# Reading an antibody interface with acyl carrier protein

The starting design is an antibody Fv set against a largely helical, acidic surface of acyl carrier protein from Thermosynechococcus vestitus.

Target sequence: MNQSEILEKVKAIVADQLSVDPEKVVPEASFAEDLNADSLDSVELIMALEEEFGVEIPDEEAEKLKTVQDVLDFINNKVAA

Starting design: VH: EVQLLESGGGLVQPGGSLRLSCAASGFTISSKDMSWVRQAPGKGLEWVSAIERKNGDTYYADSVKGRFTISRDNSKNTLYLQMNSLRAEDTAVYYCAKAGYGLSYWGQGTLVTVSS VL: DIQMTQSPSSLSASVGDRVTITCRASQSIDEYLNWYQQKPGKAPKLLIYAAKLLKSGVPSRFSGSGSGTDFTLTISSLQPEDFATYYCQQRYDGLYWTFGQGTKVEIK

In silico complex, binder last:
């Protein structure tokens, strides 16, 4: 899975889970500040990412994912391993 | 591992009632939108009902509205479909599915046969 | 109410053939279109979501394209395990999820 495909999937998942325009889901966007995610949205978002990418995101790792870029970096690291 | 197991199907007369259950494991049922989808023998897929994860709002296809009720029991991690006033055209395999960007996990289905 | 129409209803093909299935929505659904594969006696399996994104674990010979009202599922080189019925499904209309009538792909 290449980085472009990962970005496209992350955009689809984030836009769906947070009910936002996919064009607003850019790498620098903050989930809380730019995409208005609350704590429940964050839990549901993490579960959707785990499901699609076949990865586990422990709570301590999930707390570090503040921006879309953080998610992309985490997913790239996990799927490359 | 996400698993969905339907039960409660069977043979019932027209006008009768059945309650279907869908036991979920590997996720908390209230964290996801959930859906029932049915398939009559030899026919295509028909969406039946859904329940919204956050507020529990329910949605129904016109063909079942007023007769079917979707619900969940979060303490048992189980989705339900109460089917009343059953008709011959309700004969189908009923699937429960975990929703998201698509219906990514499905149960194996339970057969409901409505026949006199 | 959004209606989804698939074409063809069935087709016959040989292993190695390129297969194309189309799906038309009665109104624009942007890219909120999914494709499913179903084999006899089994639950459907999600293949493609958001019109073109390949679900994890699905072979790369499957691809999706389109937006708005016209969508295509392509199998670049049909394999024996691909003989199945394929469904499109819109999710543009909230939790009202309409399926197409299905396309059965049979061995020639």
């Amino acid at each position: 899975m290449n980085q472009s495909e990962i970005l496209e999937k992350v955009k689809a998942i984030v836009a769906d889970q947070l009910s936002v325009d996919p064009e607003k889901v850019v790498p620098e966007a903050s989930f809380a500040e730019d995409l208005n995610a609350d704590s429940l949205d964050s839990v549901e978002l993490i579960m959707a990412l785990e499901e699609e990418f076949g990865v586990e995101i422990p709570d301590e790792e999930a707390e570090k994912l503040k921006t879309v870029q953080d998610v992309l970096d985490f997913i790239n690291n996990k799927v490359a391993a | 591992e996400v698993q969905l197991l339907e039960s409660g199907g069977g043979l019932v007369q027209p006008g009768g009632s059945l309650r279907l259950s869908c036991a979920a494991s590997g996720f908390t049922i209230s964290s996801k939108d959930m859906s029932w989808v049915r398939q009559a023998p030899g026919k295509g897929l028909e969406w039946v009902s859904a329940i919204e994860r956050k507020n529990g709002d329910t949605y129904y296809a016109d063909s079942v509205k007023g007769r079917f009720t979707i619900s969940r029991d979060n303490s048992k991690n189980t989705l339900y479909l109460q089917m009343n006033s059953l008709r011959a055209e309700d004969t189908a395999v009923y699937y429960c599915a975990k929703a998201g960007y698509g219906l990514s996990y499905w149960g194996q289905g339970t057969l409901v046969t409505v026949s006199s | 109410d959004i209606q989804m129409t698939q074409s063809p209803s069935s087709l016959s093909a040989s292993v190695g053939d390129r297969v194309t299935i189309t799906c038309r929505a009665s109104q624009s659904i942007d890219e909120y279109l999914n494709w499913y594969q179903q084999k006899p006696g089994k639950a459907p399996k999600l293949l493609i979501y958001a019109a073109k994104l390949l679900k994890s674990g699905v072979p790369s010979r499957f691809s999706g394209s389109g937006s708005g009202t016209d969508f295509t599922l392509t199998i670049s080189s049909l394999q024996p395990e691909d003989f199945a019925t394929y469904y499109c499904q819109q999710r543009y209309d909230g939790l009202y999820w309409t399926f197409g009538q299905g396309t059965k792909v049979e061995i020639k």

Numbering runs sequentially along each chain, and antibody residues are marked heavy or light. Every structure and binding effect here is a computer prediction, with nothing measured.

Heavy R53 and K54 form salt bridges with target E44 and D41, respectively. Heavy K98, S104 and Y105 gather around target E51, while heavy Y101 lies against target I13 and E52. Light Y49 and K55 also engage target E52, light L53 and L54 meet the helix around target K9, and light R91 pairs with target D16.

Each step tests a mutation against the baseline, the best design up to that point.

## CDR-L2 and target E52

Step 1. What does light S56H do to predicted binding?

Result: It is predicted to boost binding greatly and becomes the baseline. Serine only grazes target K9 and E52, whereas histidine packs against target E52 and G54 and hydrogen-bonds to E52 through its backbone. The ring probably fills space that serine leaves empty. Elsewhere, heavy S31 gains a hydrogen bond to target E44 and heavy R53 one to the target D16 backbone, while heavy Y101 loses its bond to target E52.

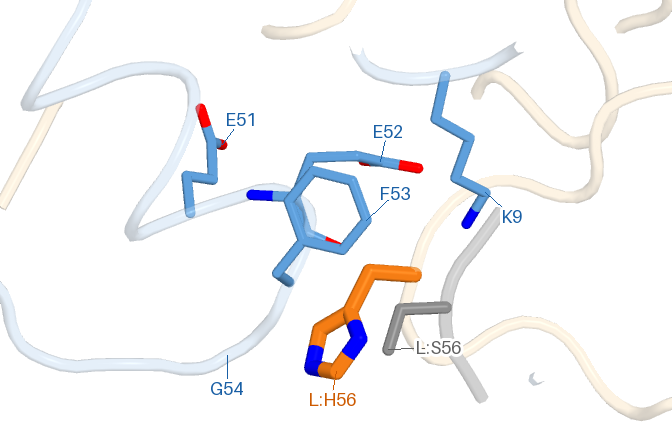
Light S56H beside target K9, E52 and G54, with the old side chain gray, the new one orange and target residues blue. In every panel, a dashed line is a polar contact in that particular model; the discussion ignores those that don't recur across predictions.

Step 2. How does light H56K compare?

Result: It scores far below the baseline, so histidine stays. Lysine keeps the backbone hydrogen bond and the packing, and also reaches target F53; heavy Y101 regains its bond to target E52. These contacts do not explain the drop, though a compact ring may suit the spot better than a flexible charged chain.

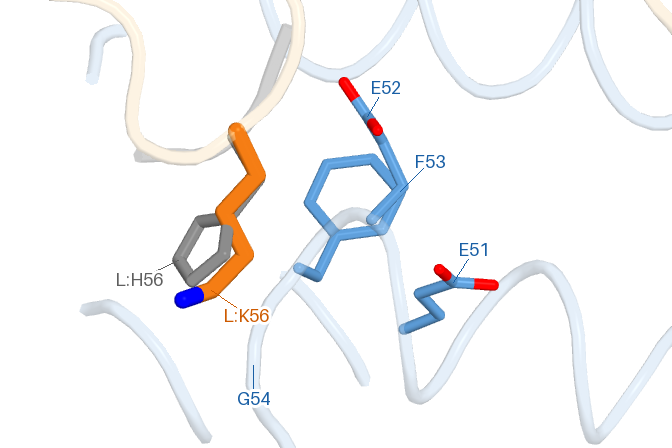
Light H56K near target E52, F53 and G54.

Step 3. What follows from reversing the neighboring charge with light K55E?

Result: The mutation is predicted to diminish binding sharply and is discarded. Lysine forms a salt bridge with target E52, and with glutamate no reliable pose emerges. Setting one acid beside another plausibly replaces attraction with repulsion.

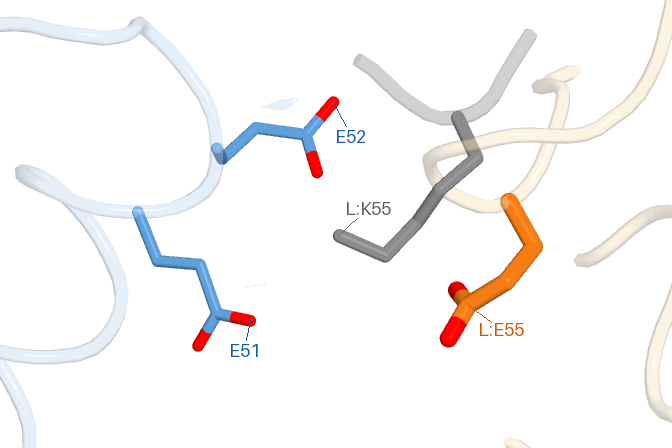
Light K55E with target E51 and E52.

Step 4. How does the neutral substitution light K55Q fare?

Result: It also scores far below the baseline, and lysine is retained. Again the complex cannot be modelled with confidence. Glutamine carries no negative charge, so repulsion alone cannot explain both outcomes; the salt bridge to target E52 itself seems to matter.

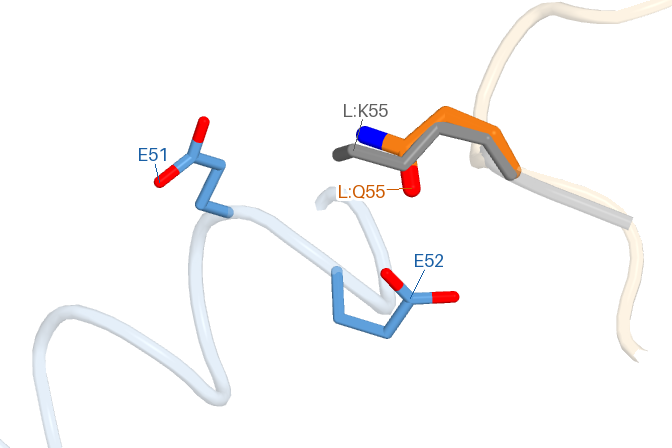
Light K55Q with target E51 and E52.

## CDR-H2 and target D16 to S19

Step 5. What is the effect of heavy R53N?

Result: The variant scores below the baseline and is set aside. Here arginine hydrogen-bonds to target S19 and the backbone of target D16 and Q17, and rests against Q17. Asparagine merely brushes S19, and is probably too short to reach the rest.

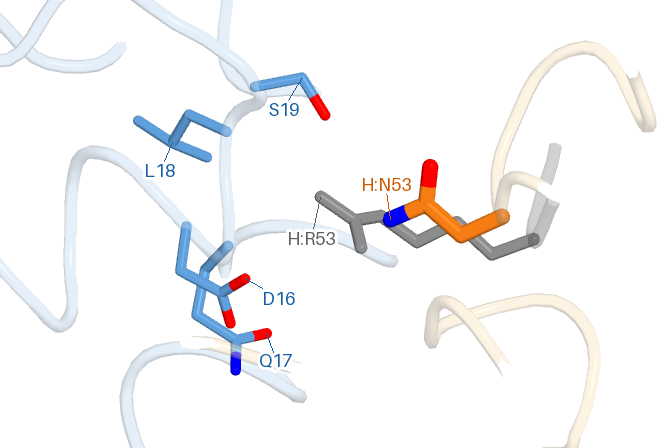
Heavy R53N beside target D16, Q17, L18 and S19.

Step 6. What about a longer, nonpolar replacement, heavy R53M?

Result: A large drop in binding is predicted, so arginine remains. Methionine yields no trustworthy pose. It offers length but cannot donate side-chain hydrogen bonds, and together with the asparagine result this suggests that the position needs both reach and polarity.

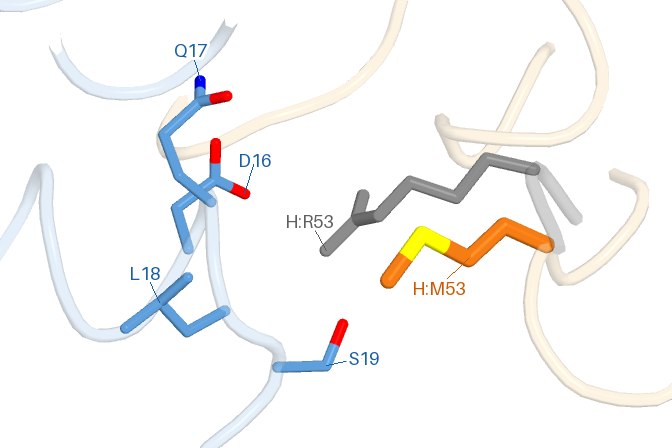
Heavy R53M beside target D16, Q17, L18 and S19.

## CDR-H3 and the surrounding loops

Step 7. How does the design respond to heavy G102F in CDR-H3?

Result: The mutation is predicted to boost binding and is carried forward. Glycine has no lasting contact, but phenylalanine packs against target A12, D16 and P22, and its backbone hydrogen-bonds to D16. The ring likely helps by covering nonpolar surface.

CDR-H1 contacts shift too: heavy T28 meets target L40 and E44, heavy S31 stops packing there, and heavy K32 settles against target Q17. Heavy R53 gives up its bond to the target D16 backbone.

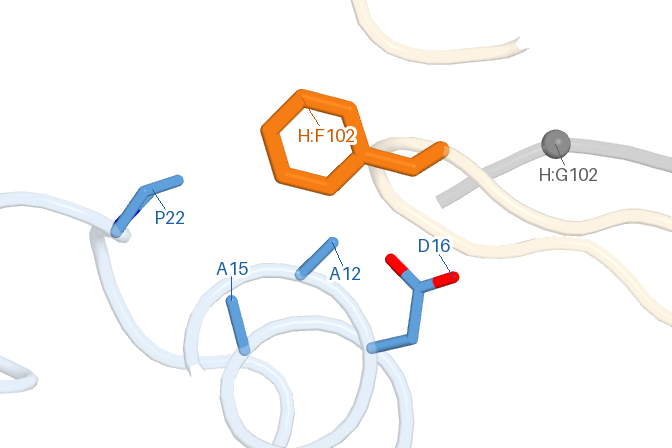
Heavy G102F near target A12, A15, D16 and P22, with the old binder laid onto the new pose.

Step 8. What happens with heavy G100A in the same loop?

Result: It scores below the baseline, and glycine is kept. Both residues only skim target D16. Heavy S31 recovers its packing, but heavy K32 loses a salt bridge with target E44, and heavy R53 and Y101 stop packing against target S19 and A15, respectively. The added methyl may disturb a loop shape that glycine permits.

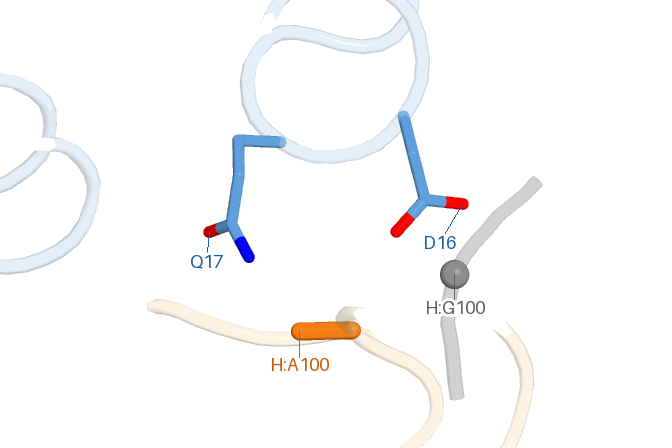
Heavy G100A near target D16 and Q17, with the old binder laid onto the new pose.

Step 9. How does light Y32A in CDR-L1 affect the prediction?

Result: It is predicted to diminish binding and is not adopted. Tyrosine lies against target P22, while alanine makes no persistent contact; heavy T28 also loses its packing with target L40. Aromatic rings often stack well on proline, so losing that pairing is a plausible cause.

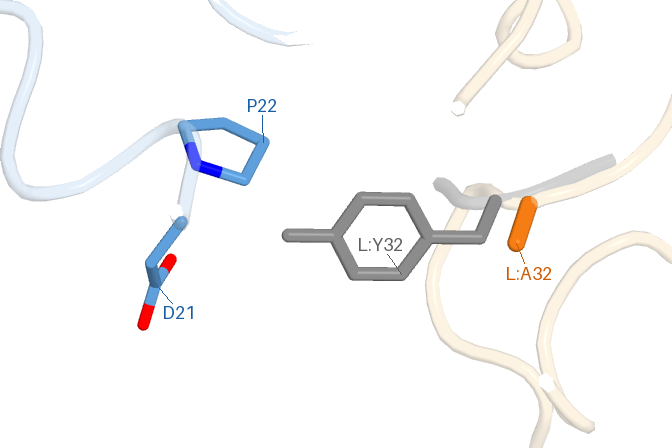
Light Y32A beside target D21 and P22.

Step 10. Where does heavy K32D in CDR-H1 leave the design?

Result: It scores far below the baseline, which keeps its lysine. That lysine packs against and hydrogen-bonds to target Q17, and forms a salt bridge with target E44. With aspartate, the antibody takes a different pose, pairing heavy D32 with target K66. A negative charge near E44 probably disfavors the original arrangement.

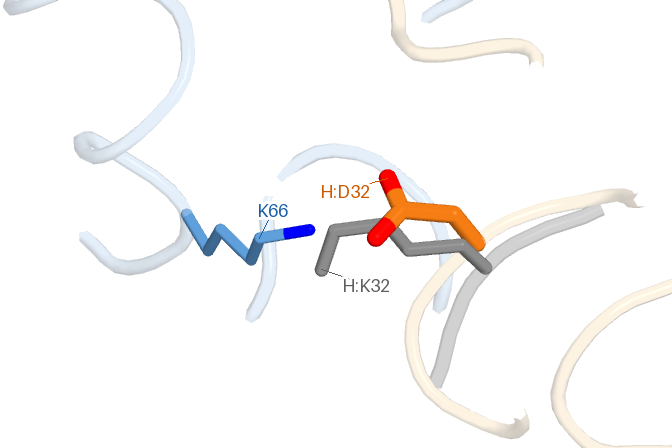
Heavy K32D with target K66, the old binder laid onto the new pose.

Step 11. What does the smaller ring of light W97F do in CDR-L3?

Result: The variant scores above the baseline and replaces it. Neither ring holds a contact with the target, so the effect looks indirect, perhaps through a resettling of CDR-H3. Heavy K98 gains a salt bridge with target D16. Heavy Y101 trades packing on target A15 and S19 for A12, and heavy F102 trades target A12 for I13.

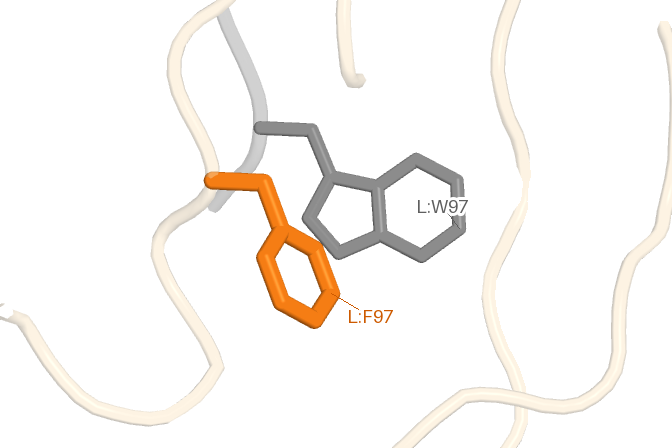
Light W97F, with no target residue close enough to be drawn.

## CDR-H2, CDR-L2 and CDR-H3 across the binding face

Step 12. What comes of shortening an acid in CDR-H2 with heavy E52D?

Result: Predicted binding is essentially unchanged, and the baseline stands. Either acid makes only glancing contact with target S19. Heavy K54 loses its salt bridges with target D38 and D41 at no evident cost, hinting that not every charge pair is equally important.

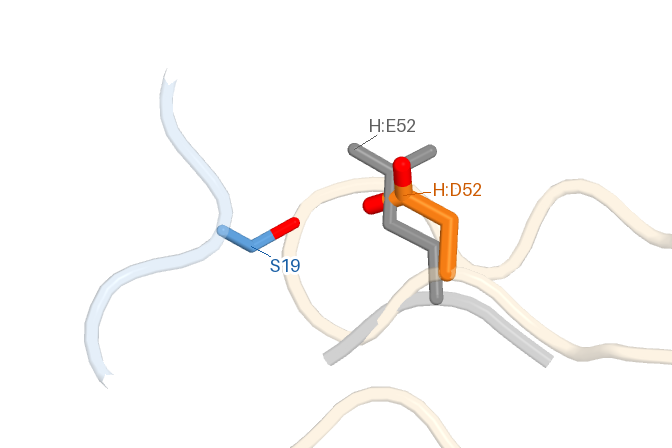
Heavy E52D near target S19.

Step 13. How does the isomer swap light L53I in CDR-L2 turn out?

Result: It is predicted to diminish binding, so leucine stays. Both side chains pack against target E8 and K9, but with isoleucine, light L54 loses its backbone hydrogen bond to K9. Branching closer to the main chain may nudge the loop out of position.

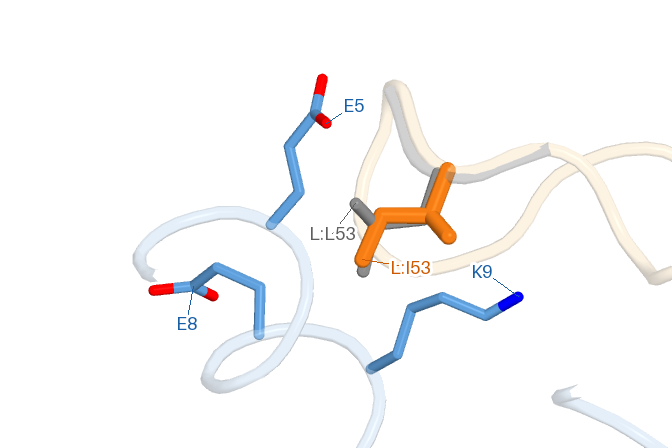
Light L53I beside target E5, E8 and K9.

Step 14. With light F97 in place, what does heavy F102G do?

Result: The reversion scores far below the baseline, and phenylalanine is retained. Packing against target I13 and D16 disappears, along with the backbone hydrogen bond to D16. Heavy T28 loses target L40 and E44, and heavy D33 loses target S19. Contacts regained by heavy S31 and R53 apparently cannot compensate, which supports the ring's role as an anchor.

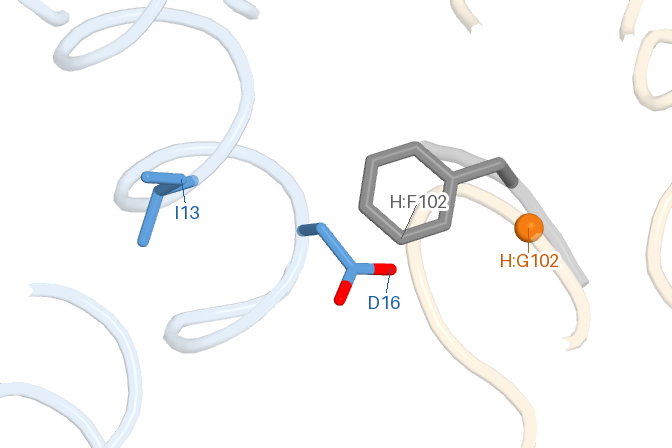
Heavy F102G near target I13 and D16.

Step 15. How does a small polar residue fare in light L53S?

Result: It is predicted to diminish binding severely and is dropped. Leucine's packing against target E8 and K9 gives way to a complex with no dependable pose. Serine is probably too small to cover the hydrocarbon stems of those residues; taken with isoleucine, this suggests that both bulk and shape count.

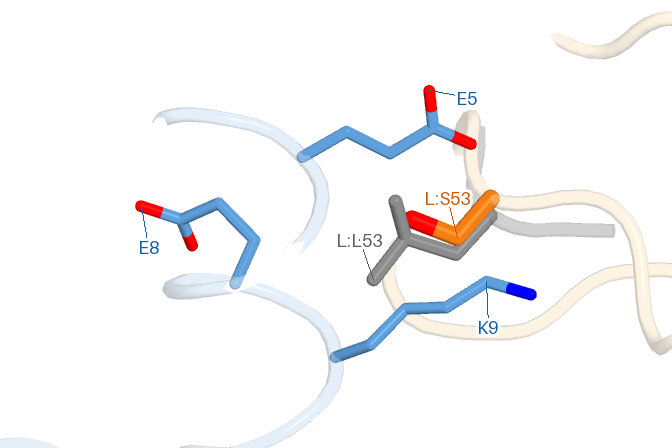
Light L53S near target E5, E8 and K9, with the variant laid onto the earlier design's pose.

Step 16. What is the effect of removing a charge with heavy E52T?

Result: It scores about level with the baseline and is not carried forward. Glutamate's faint contact with target S19 fades with threonine. Since aspartate is also tolerated, this position seems to contribute little.

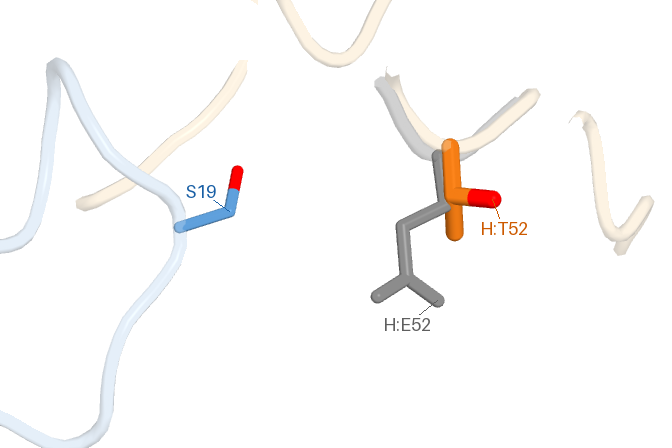
Heavy E52T near target S19.

## What this target wants

The best design combines light S56H, heavy G102F and light W97F. It scores far above the start, and its interface is predicted with confidence.

Final design: VH: EVQLLESGGGLVQPGGSLRLSCAASGFTISSKDMSWVRQAPGKGLEWVSAIERKNGDTYYADSVKGRFTISRDNSKNTLYLQMNSLRAEDTAVYYCAKAGYFLSYWGQGTLVTVSS VL: DIQMTQSPSSLSASVGDRVTITCRASQSIDEYLNWYQQKPGKAPKLLIYAAKLLKHGVPSRFSGSGSGTDFTLTISSLQPEDFATYYCQQRYDGLYFTFGQGTKVEIK

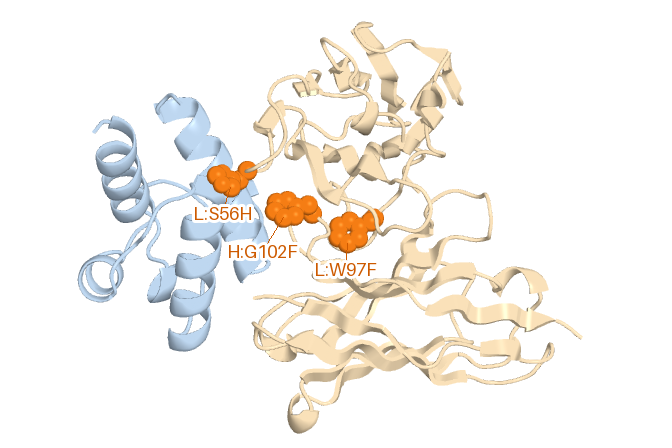
The whole final complex, with the target pale blue, the binder pale orange and side chains that differ from the start as orange spheres.

The predictions favor positive side chains facing the target's acids: light K55 at target E52, heavy K32 at target E44, and the long, hydrogen-bonding heavy R53, which ends up between target L18, S19 and D41.

They also favor well-fitted packing: heavy F102 against target I13 and D16, light Y32 against target P22, light H56 against target E52, and light L53 against target E8 and K9. Away from direct contact, glycine is preferred to alanine at heavy 100, and phenylalanine to tryptophan at light 97. Heavy 52 accepts either aspartate or threonine.

The predictions argue against neutralizing or reversing the key positive charges, trimming the packing residues, or treating isoleucine as equivalent to leucine. Nor do they reward positive charge everywhere: even beside an acid, light 56 does far better with histidine than with lysine.